The target is a fimbrial protein from Enterobacter.

Target sequence: MMRIKLLLLSLASVLFSTQMNMALALQTGDSMSISFTGRLINRKPCTINNGAVINVSFGNVNIDKVATEHITQPLDYTLACPGSTSSNTIQMTIKATPVTGDPAAMGSSATGLWLKFMNNGKPQNLNIPFDVKDINDLPNLEIELEKNPASELHAEAFTGTATLMAEFF

Starting nanobody binder, numbered sequentially along the chain: QVQLQESGGGLVQAGGSLRLSCAASGSSISGKQVGWYRQAPGKQRELVAVIGAGGTDYADSVKGRFTISRDNAKNTVYLQMDSLRPEDTAVYYCNAVFTNGRPRHYWGQGTQVTVSS

This is the structural model for those sequences.
């Protein structure tokens, strides 16, 4: 038993030297290097609308026109990212619960009335970050009234809330 | 049309203080976002302080040393700069944002702050 163990140890030393040299020569087909790259970032909050609530009012809206017209209101906001420069990336996110059938829309207090978010004329999915390319030229955000196709609207006041978040890194 | 004029810059020794003023004309800045930016030679412009209807905010590099404030009666925003350091040396610019529709940015011409060691 000890003579066999000594032979295996000495053979392992020769094989280890050979494997080290052969590993440098035998990198074809039996191994593949894995390269890992990434960037560590520090995300910092921006201030939206100077910490004030953004109010959007539609006033009185004719129920019959919700499904047939594009009834929109601007979401007017300001953005400030203290400590940022033009080399930073700025991202915004609209936080709300999406309705079934439209990832860009949230429900309102009125059954069957949805509040759809538009970004520069295109639907903006909720909870998905979007870039602000230039802090001096913000995305044009709008709210469009949308009727749930499976519901009827009734005369009533409506409300809704969402959270607008912004960060830079 | 809004016009912004900065003043109060100059030469000061490290550890000293300056107060910058941004006087607005052509429209009221009450409740508007007004910020102070700085740009040192060879550096990008950095927002260091902002005041709006909801309060104030600061870059980490100036927190506890700089204080932004507003005097609505004078239509003027101030930046009190205390415990100044040589790295605060820059041209300081005032920026006001008006949101009648899309946000519009107005800039002053800048005031030089030089902090000697």
């Amino acid at each position: 038993m000890m003579r066999i163990k000594l032979l295996l140890l000495s053979l392992a030393s020769v094989l280890f030297s050979t494997q080290m040299n052969m590993a440098l020569a035998l990198q074809t087909g039996d191994s593949m290097s894995i390269s890992f790259t990434g960037r560590l970032i520090n995300r910092k909050p921006c201030t939206i609308n100077n910490g004030a609530v953004i109010n959007v009012s539609f006033g009185n809206v004719n129920i019959d026109k919700v499904a047939t017209e594009h009834i929109t209101q601007p979401l007017d906001y300001t953005l400030a990212c203290p400590g940022s420069t033009s080399s930073n990336t700025i991202q915004m996110t609209i936080k709300a619960t999406p309705v079934t059938g439209d990832p860009a829309a949230m429900g309102s207090s009125a059954t069957g009335l949805w509040l759809k978010f538009m970004n520069n004329g295109k639907p903006q999915n909720l909870n998905i970050p979007f870039d602000v390319k230039d802090i001096n030229d913000l995305p044009n955000l709008e709210i469009e009234l949308e009727k749930n196709p499976a519901s009827e609207l009734h005369a009533e006041a409506f409300t809704g809330t969402a959270t607008l978040m912004a960060e830079f890194f | 049309q809004v016009q912004l004029q900065e003043s109060g810059g100059g030469l000061v020794q490290a550890g000293g203080s300056l107060r910058l003023s941004c006087a607005a004309s052509g429209s009221s800045i009450s409740g508007k976002q007004v910020g102070w930016y700085r740009q040192a030679p060879g550096k990008q412009r950095e927002l260091v302080a902002v005041i709006g209807a909801g309060g104030t905010d600061y870059a980490d590099s100036v927190k506890g040393r700089f204080t932004i404030s507003r005097d609505n009666a004078k239509n003027t925003v101030y930046l009190q700069m205390d415990s100044l350091r040589p790295e605060d040396t820059a041209v300081y610019y005032c920026n006001a944002v008006f949101t009648n529709g899309r946000p519009r940015h107005y800039w002053g011409q800048g005031t030089q702050v030089t902090v000697s060691s």

Each effect reported here rests on a computer's assessment of a predicted interface, so structures and outcomes alike are computed, not measured.

## Mutant 1: H105N

H105N, in the binder's CDR3, is expected to reduce affinity sharply. In the starting design, H105 rests against the target's N136 and hydrogen bonds to it, but the mutant yields no reliable binding pose. Asparagine can also form hydrogen bonds, so the reach or flat surface of the histidine ring may be what matters. The starting design remains the running best.

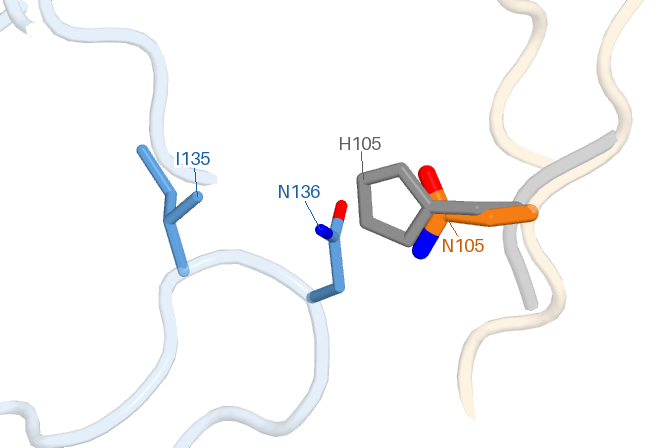
H105N is overlaid on the earlier pose near target I135 and N136, with the old side chain gray, the new one orange and target residues blue. Only one of the repeated predictions is pictured each time, with dashes for its possible hydrogen bonds; the text follows the consensus of the predictions, so the two can differ.

## Mutant 2: D57N and P103I

Together, D57N in CDR2 and P103I in CDR3 are expected to reduce affinity greatly. The binder's D57 hydrogen bonds to target T47 and lies against P82, while its P103 only grazes target Y77 and L138. The model cannot place the mutant with confidence. One edit removes a charge and the other replaces a rigid loop residue with a branched hydrophobic one, and their effects cannot be separated. Neither is kept.

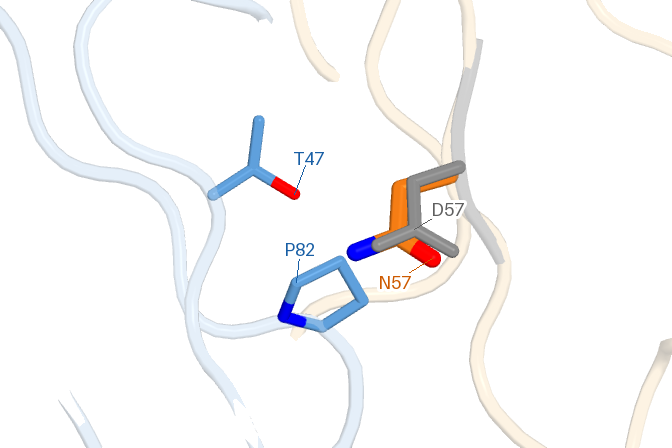
D57N is overlaid on the earlier pose beside target T47 and P82.

## Mutant 3: Q33Y

A large reduction in affinity is expected from Q33Y, in CDR1. The binder's glutamine sits against target N50 and hydrogen bonds to T78, whereas the tyrosine mutant has no trustworthy pose. A slim, flexible amide suits these small polar neighbours, and a rigid aromatic ring probably cannot match its geometry. Q33 stays.

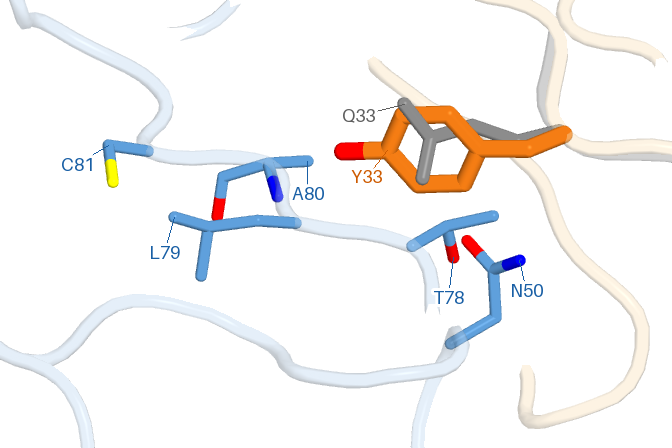
Q33Y is overlaid on the earlier pose among target N50, T78, L79, A80 and C81.

## Mutant 4: Y58F

Y58F, in CDR2, is expected to leave affinity about the same. Tyrosine and phenylalanine both make only glancing contact with the target's P82. The edit removes just a hydroxyl group, which appears to contribute little here. The running best is unchanged.

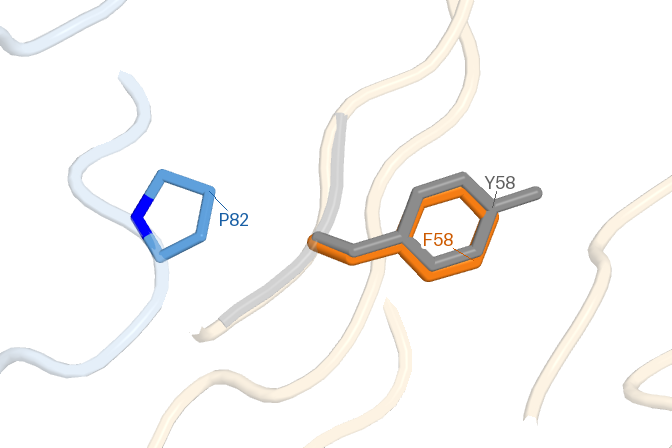
Y58F is shown beside target P82.

## Mutant 5: A53L

With A53L, also in CDR2, affinity is expected to fall steeply. The binder's alanine only brushes target N50, yet the leucine mutant cannot be docked convincingly. So faint a contact does not explain the loss, though leucine's particular shape may sit poorly in this setting. The edit is dropped.

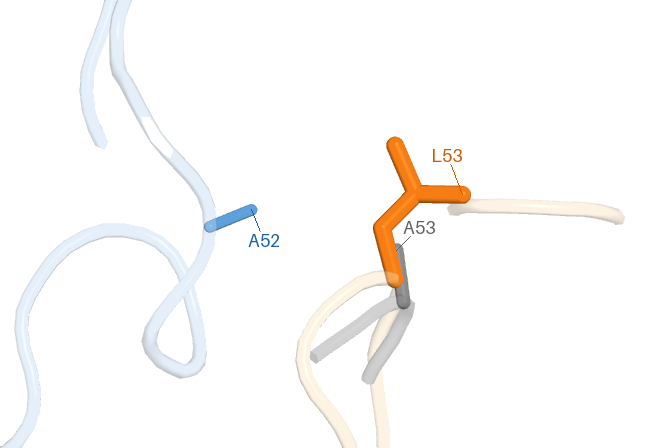
A53L is shown near target A52.

## Mutant 6: R102S

The CDR3 edit R102S is expected to reduce affinity severely. The binder's arginine forms a salt bridge with target D137 and a hydrogen bond to the backbone of L138. With serine, the predicted pose becomes uncertain. Serine is short and uncharged, so it probably cannot replace either interaction, and R102 is retained.

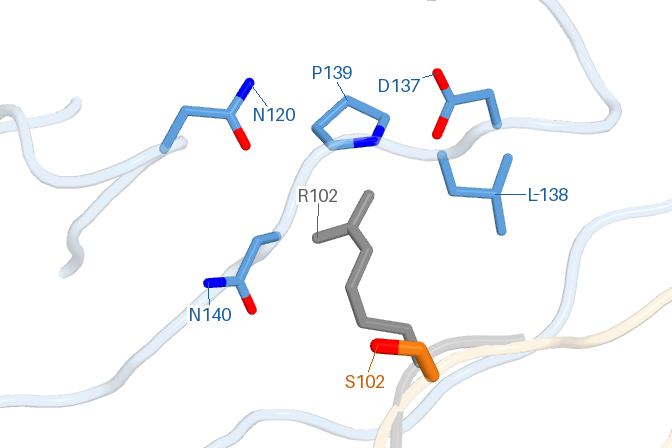
R102S is shown with target N120, D137, L138, P139 and N140.

## Mutant 7: I51W and R102K

Pairing I51W in CDR2 with R102K in CDR3 is expected to reduce affinity by a wide margin. The binder's I51 has only slight contact with target N50, while R102 engages D137 and L138, and no dependable pose emerges once both are replaced. Lysine keeps the positive charge but lacks arginine's broad hydrogen-bonding head, and tryptophan adds considerable bulk. Either could be responsible, so this mutant does not settle whether charge alone suffices at 102. Both edits are discarded.

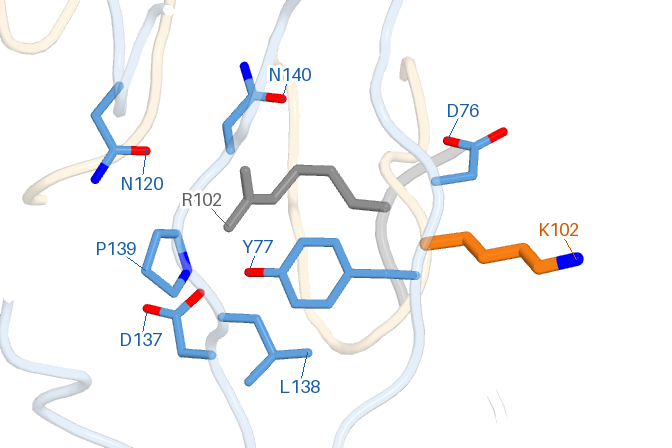
R102K is shown with target D76, Y77, N120, D137, L138, P139 and N140.

## Mutant 8: A59E

Affinity is expected to drop substantially with A59E, in CDR2. The binder's alanine lightly touches target P82 and G83, and the glutamate mutant has no credible pose. Proline and glycine offer no countercharge, and there may be little room beside them for a longer side chain. A59 stays.

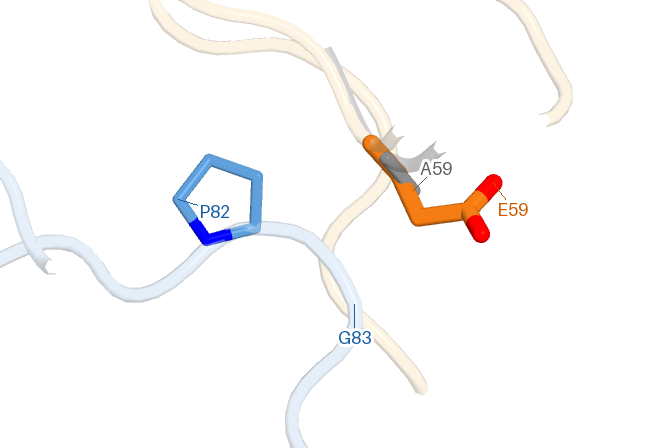
A59E is shown next to target P82 and G83.

## Mutant 9: Y58S

Little change in affinity is expected from Y58S. Serine skims the target's P82, much as tyrosine does. Since the binder can lose the whole ring here, and not just its hydroxyl, this side chain seems to carry little of the interface. The starting design is still the running best.

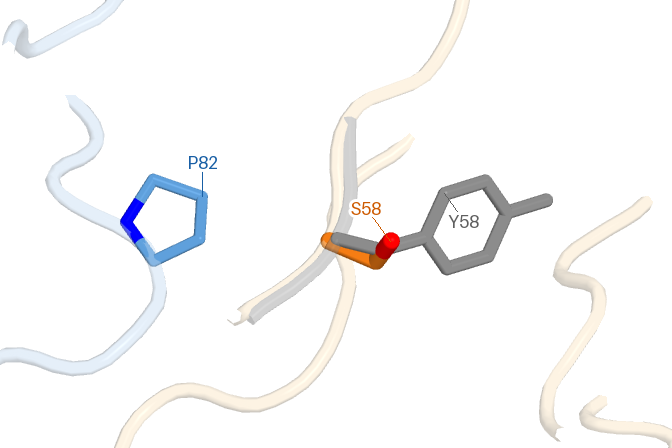
Y58S is shown beside target P82.

## Mutant 10: I51L and A59I

The CDR2 edits I51L and A59I are together expected to reduce affinity markedly. The original residues make only light contact, I51 with target N50 and A59 with target P82 and G83, but the mutant cannot be positioned reliably. As with A59E, a larger side chain at 59 may crowd the target, although the change in branching at 51 could also contribute. Neither edit is carried forward.

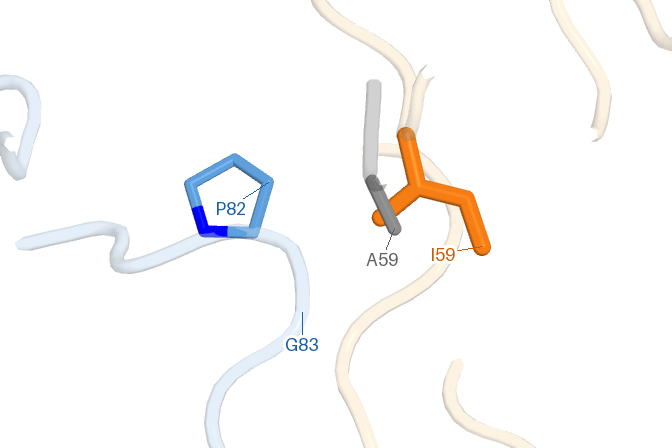
A59I is shown next to target P82 and G83.

## Mutant 11: A53I and D57S

A53I and D57S, both in CDR2, are expected to enhance affinity. The binder's I53 brushes target A52 as well as N50. Its S57 only grazes target T47 and P82, giving up the hydrogen bond and closer packing of aspartate. Elsewhere, the binder's Q33 gains a hydrogen bond to target N50.

The edited residues make little contact themselves, so the benefit may come from a subtle resettling of the binder around N50, and neither edit can be credited alone. The contrast with A53L shows that extra bulk at 53 is not always costly, at least alongside S57. This mutant becomes the running best.

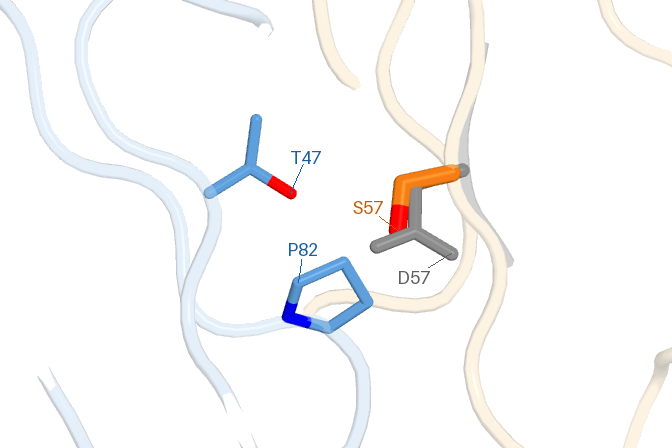
D57S is shown beside target T47 and P82.

## Mutant 12: A59T

Added to the running best, A59T is expected to reduce affinity greatly. Alanine now packs against target P82, and threonine does too, but neighbouring framework contacts disappear. The binder's E46 no longer rests on target T85, its L47 loses a backbone hydrogen bond with target S84, and its D60 loses a salt bridge with target K44. Even a modest increase in size at 59 seems to push this part of the binder out of position. The edit is not kept.

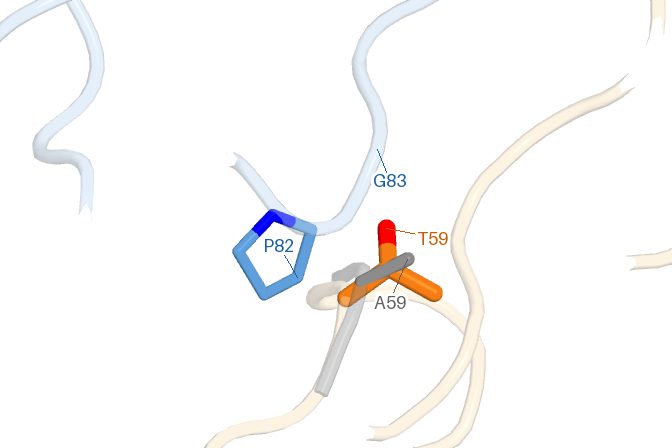
A59T is shown next to target P82 and G83.

## Mutant 13: G54S and R102L

A steep decline in affinity is expected when G54S in CDR2 accompanies R102L in CDR3. In the running best, G54 makes a backbone-to-backbone hydrogen bond with target N50, and R102 still engages target D137 and L138. The mutant's pose is unresolved. Serine may restrict a backbone shape that glycine allows, while leucine cannot form a salt bridge. Because R102S is so costly by itself, this result says little about position 54. Both edits are set aside.

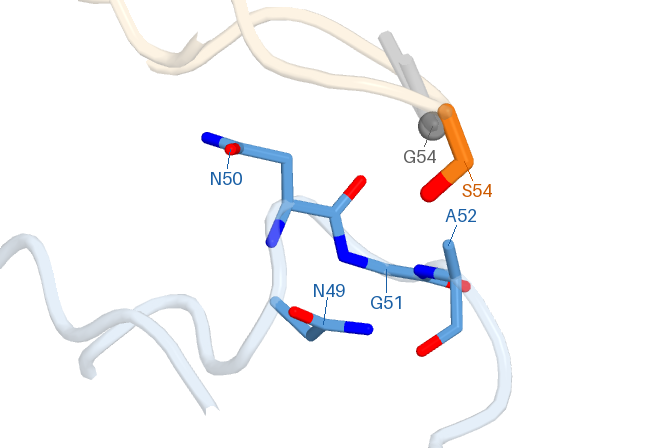
G54S is overlaid on the earlier pose near target N49, N50, G51 and A52.

## Mutant 14: T99K

T99K, in CDR3, is expected to reduce affinity. The binder's threonine has only marginal contact with target T78, whereas lysine reaches target D76, packs against it and forms a salt bridge. Meanwhile, the hydrogen bond between binder Q33 and target N50 is lost. The new charge pair apparently does not repay that loss, or the cost of restraining a long side chain and stripping water from it. T99 is retained.

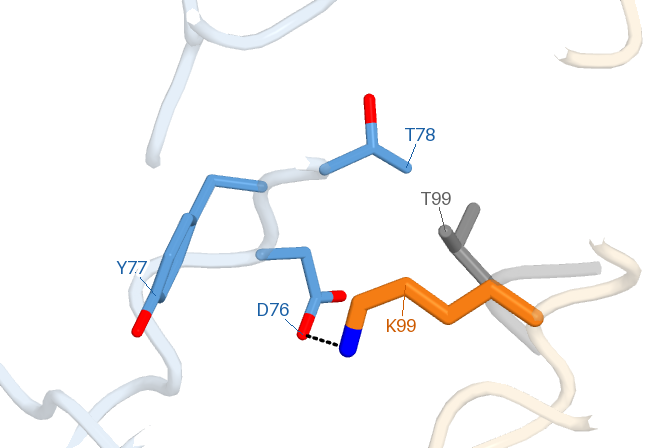
T99K is shown with target D76, Y77 and T78.

## Mutant 15: I51P

For I51P, in CDR2, the expected reduction in affinity is large. Isoleucine scarcely meets the target's N50, yet with proline the model finds no convincing complex. Proline removes a backbone hydrogen-bond donor and constrains the chain. Considered with the tryptophan and leucine mutants, which carry other edits too, this suggests that I51 supports the shape of CDR2. The running best stands.

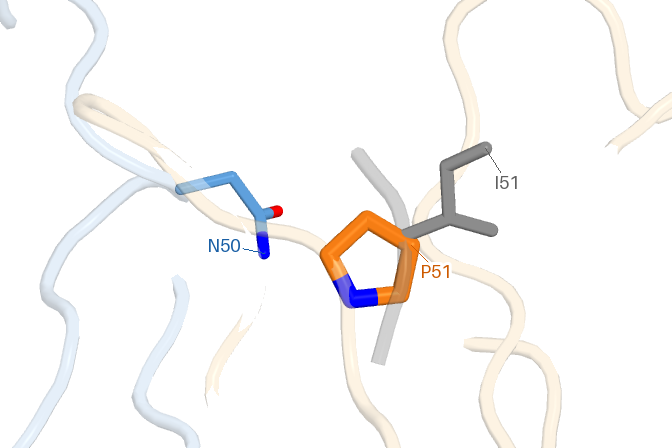
I51P is overlaid on the earlier pose near target N50.

## Mutant 16: Y58D and A59N

Combining Y58D and A59N in CDR2 is expected to reduce affinity drastically. The binder's Y58 grazes target P82 and its A59 packs against that proline, but the mutant has no well-defined pose. Position 58 tolerates phenylalanine and serine, while every mutant so far with a larger residue at 59 fares badly. A59N is therefore the likelier cause, though the new charge at 58 cannot be excluded. Neither edit is adopted.

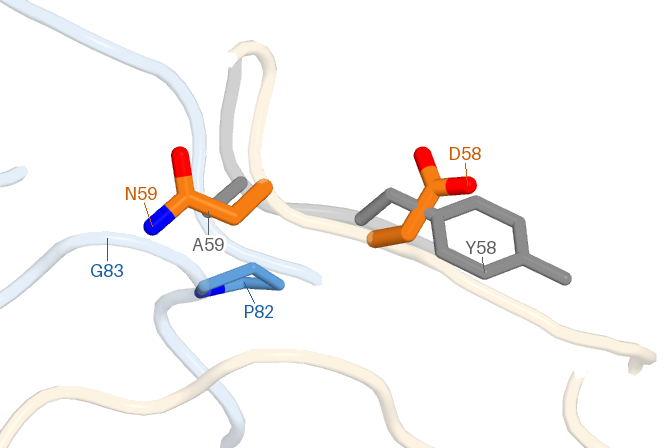
A59N and Y58D are shown near target P82 and G83.

## Mutant 17: P103N

P103N, in CDR3, is expected to enhance affinity. Proline only skims target Y77 and L138, whereas asparagine hydrogen bonds to the backbone of Y77. The binder's T99 also comes to rest against target D76. Unlike proline, or the isoleucine tried alongside D57N, asparagine has a polar side chain suited to an exposed backbone group, and it may also let the loop settle closer. The edit is carried forward.

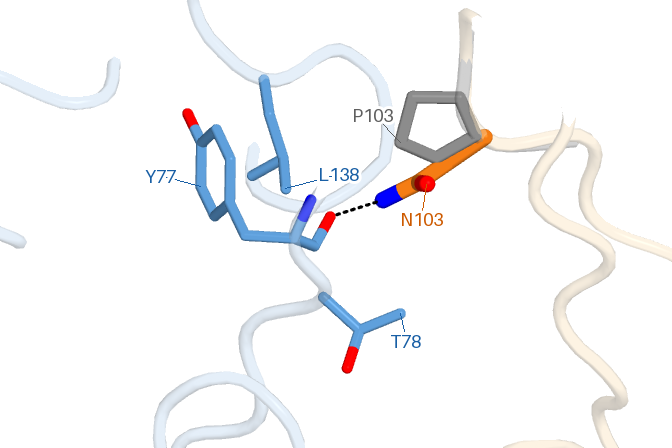
P103N is shown with target Y77, T78 and L138.

## The final design and what the target favors

The best design overall carries A53I, D57S and P103N. It is expected to have much higher affinity than the starting design, although its predicted interface is only moderately confident.

Final sequence: QVQLQESGGGLVQAGGSLRLSCAASGSSISGKQVGWYRQAPGKQRELVAVIGIGGTSYADSVKGRFTISRDNAKNTVYLQMDSLRPEDTAVYYCNAVFTNGRNRHYWGQGTQVTVSS

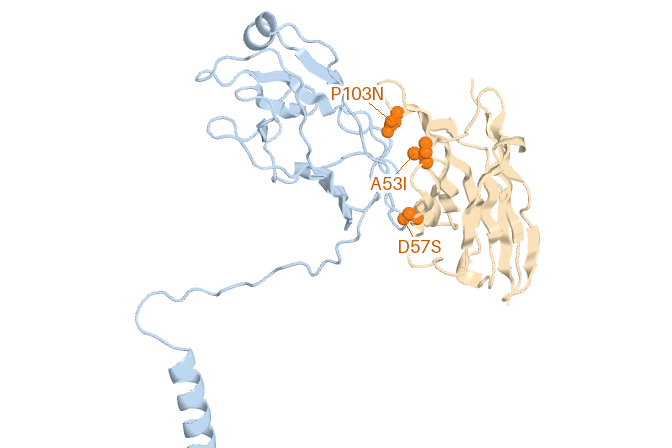
The whole final complex is shown with the target pale blue, the binder pale orange and the side chains that differ from the start as orange spheres.

The predictions favor a binder that meets this target's loops with well-placed hydrogen bonds. Binder Q33 supplies a slim amide for target N50 and T78, while G54 and G55 meet N50 through their backbones. In CDR3, the favored residues are asparagine at 103 for the backbone of target Y77, histidine at 105 for N136 and threonine at 99 beside D76. Arginine is worth keeping at 102, since every mutant replacing it fares poorly, although its earlier salt bridge is not among the final model's main contacts.

The framework also carries much of the modelled interface. Binder Q44 hydrogen bonds to target T85, S86 and S87, E46 lies against G83 and T85, and the acidic D60 pairs with K44. Hydrophobic L47 covers target A80 through P82, with binder V50 in CDR2 also resting on A80. No mutant tests these positions directly.

Elsewhere in CDR2, the predictions favor a small alanine at 59, isoleucine at 51, and I53 together with S57, while 58 accepts phenylalanine or serine. They argue against enlarging 59, placing tyrosine at 33 or proline at 51, introducing leucine alone at 53, and adding lysine at 99 for the sake of a salt bridge.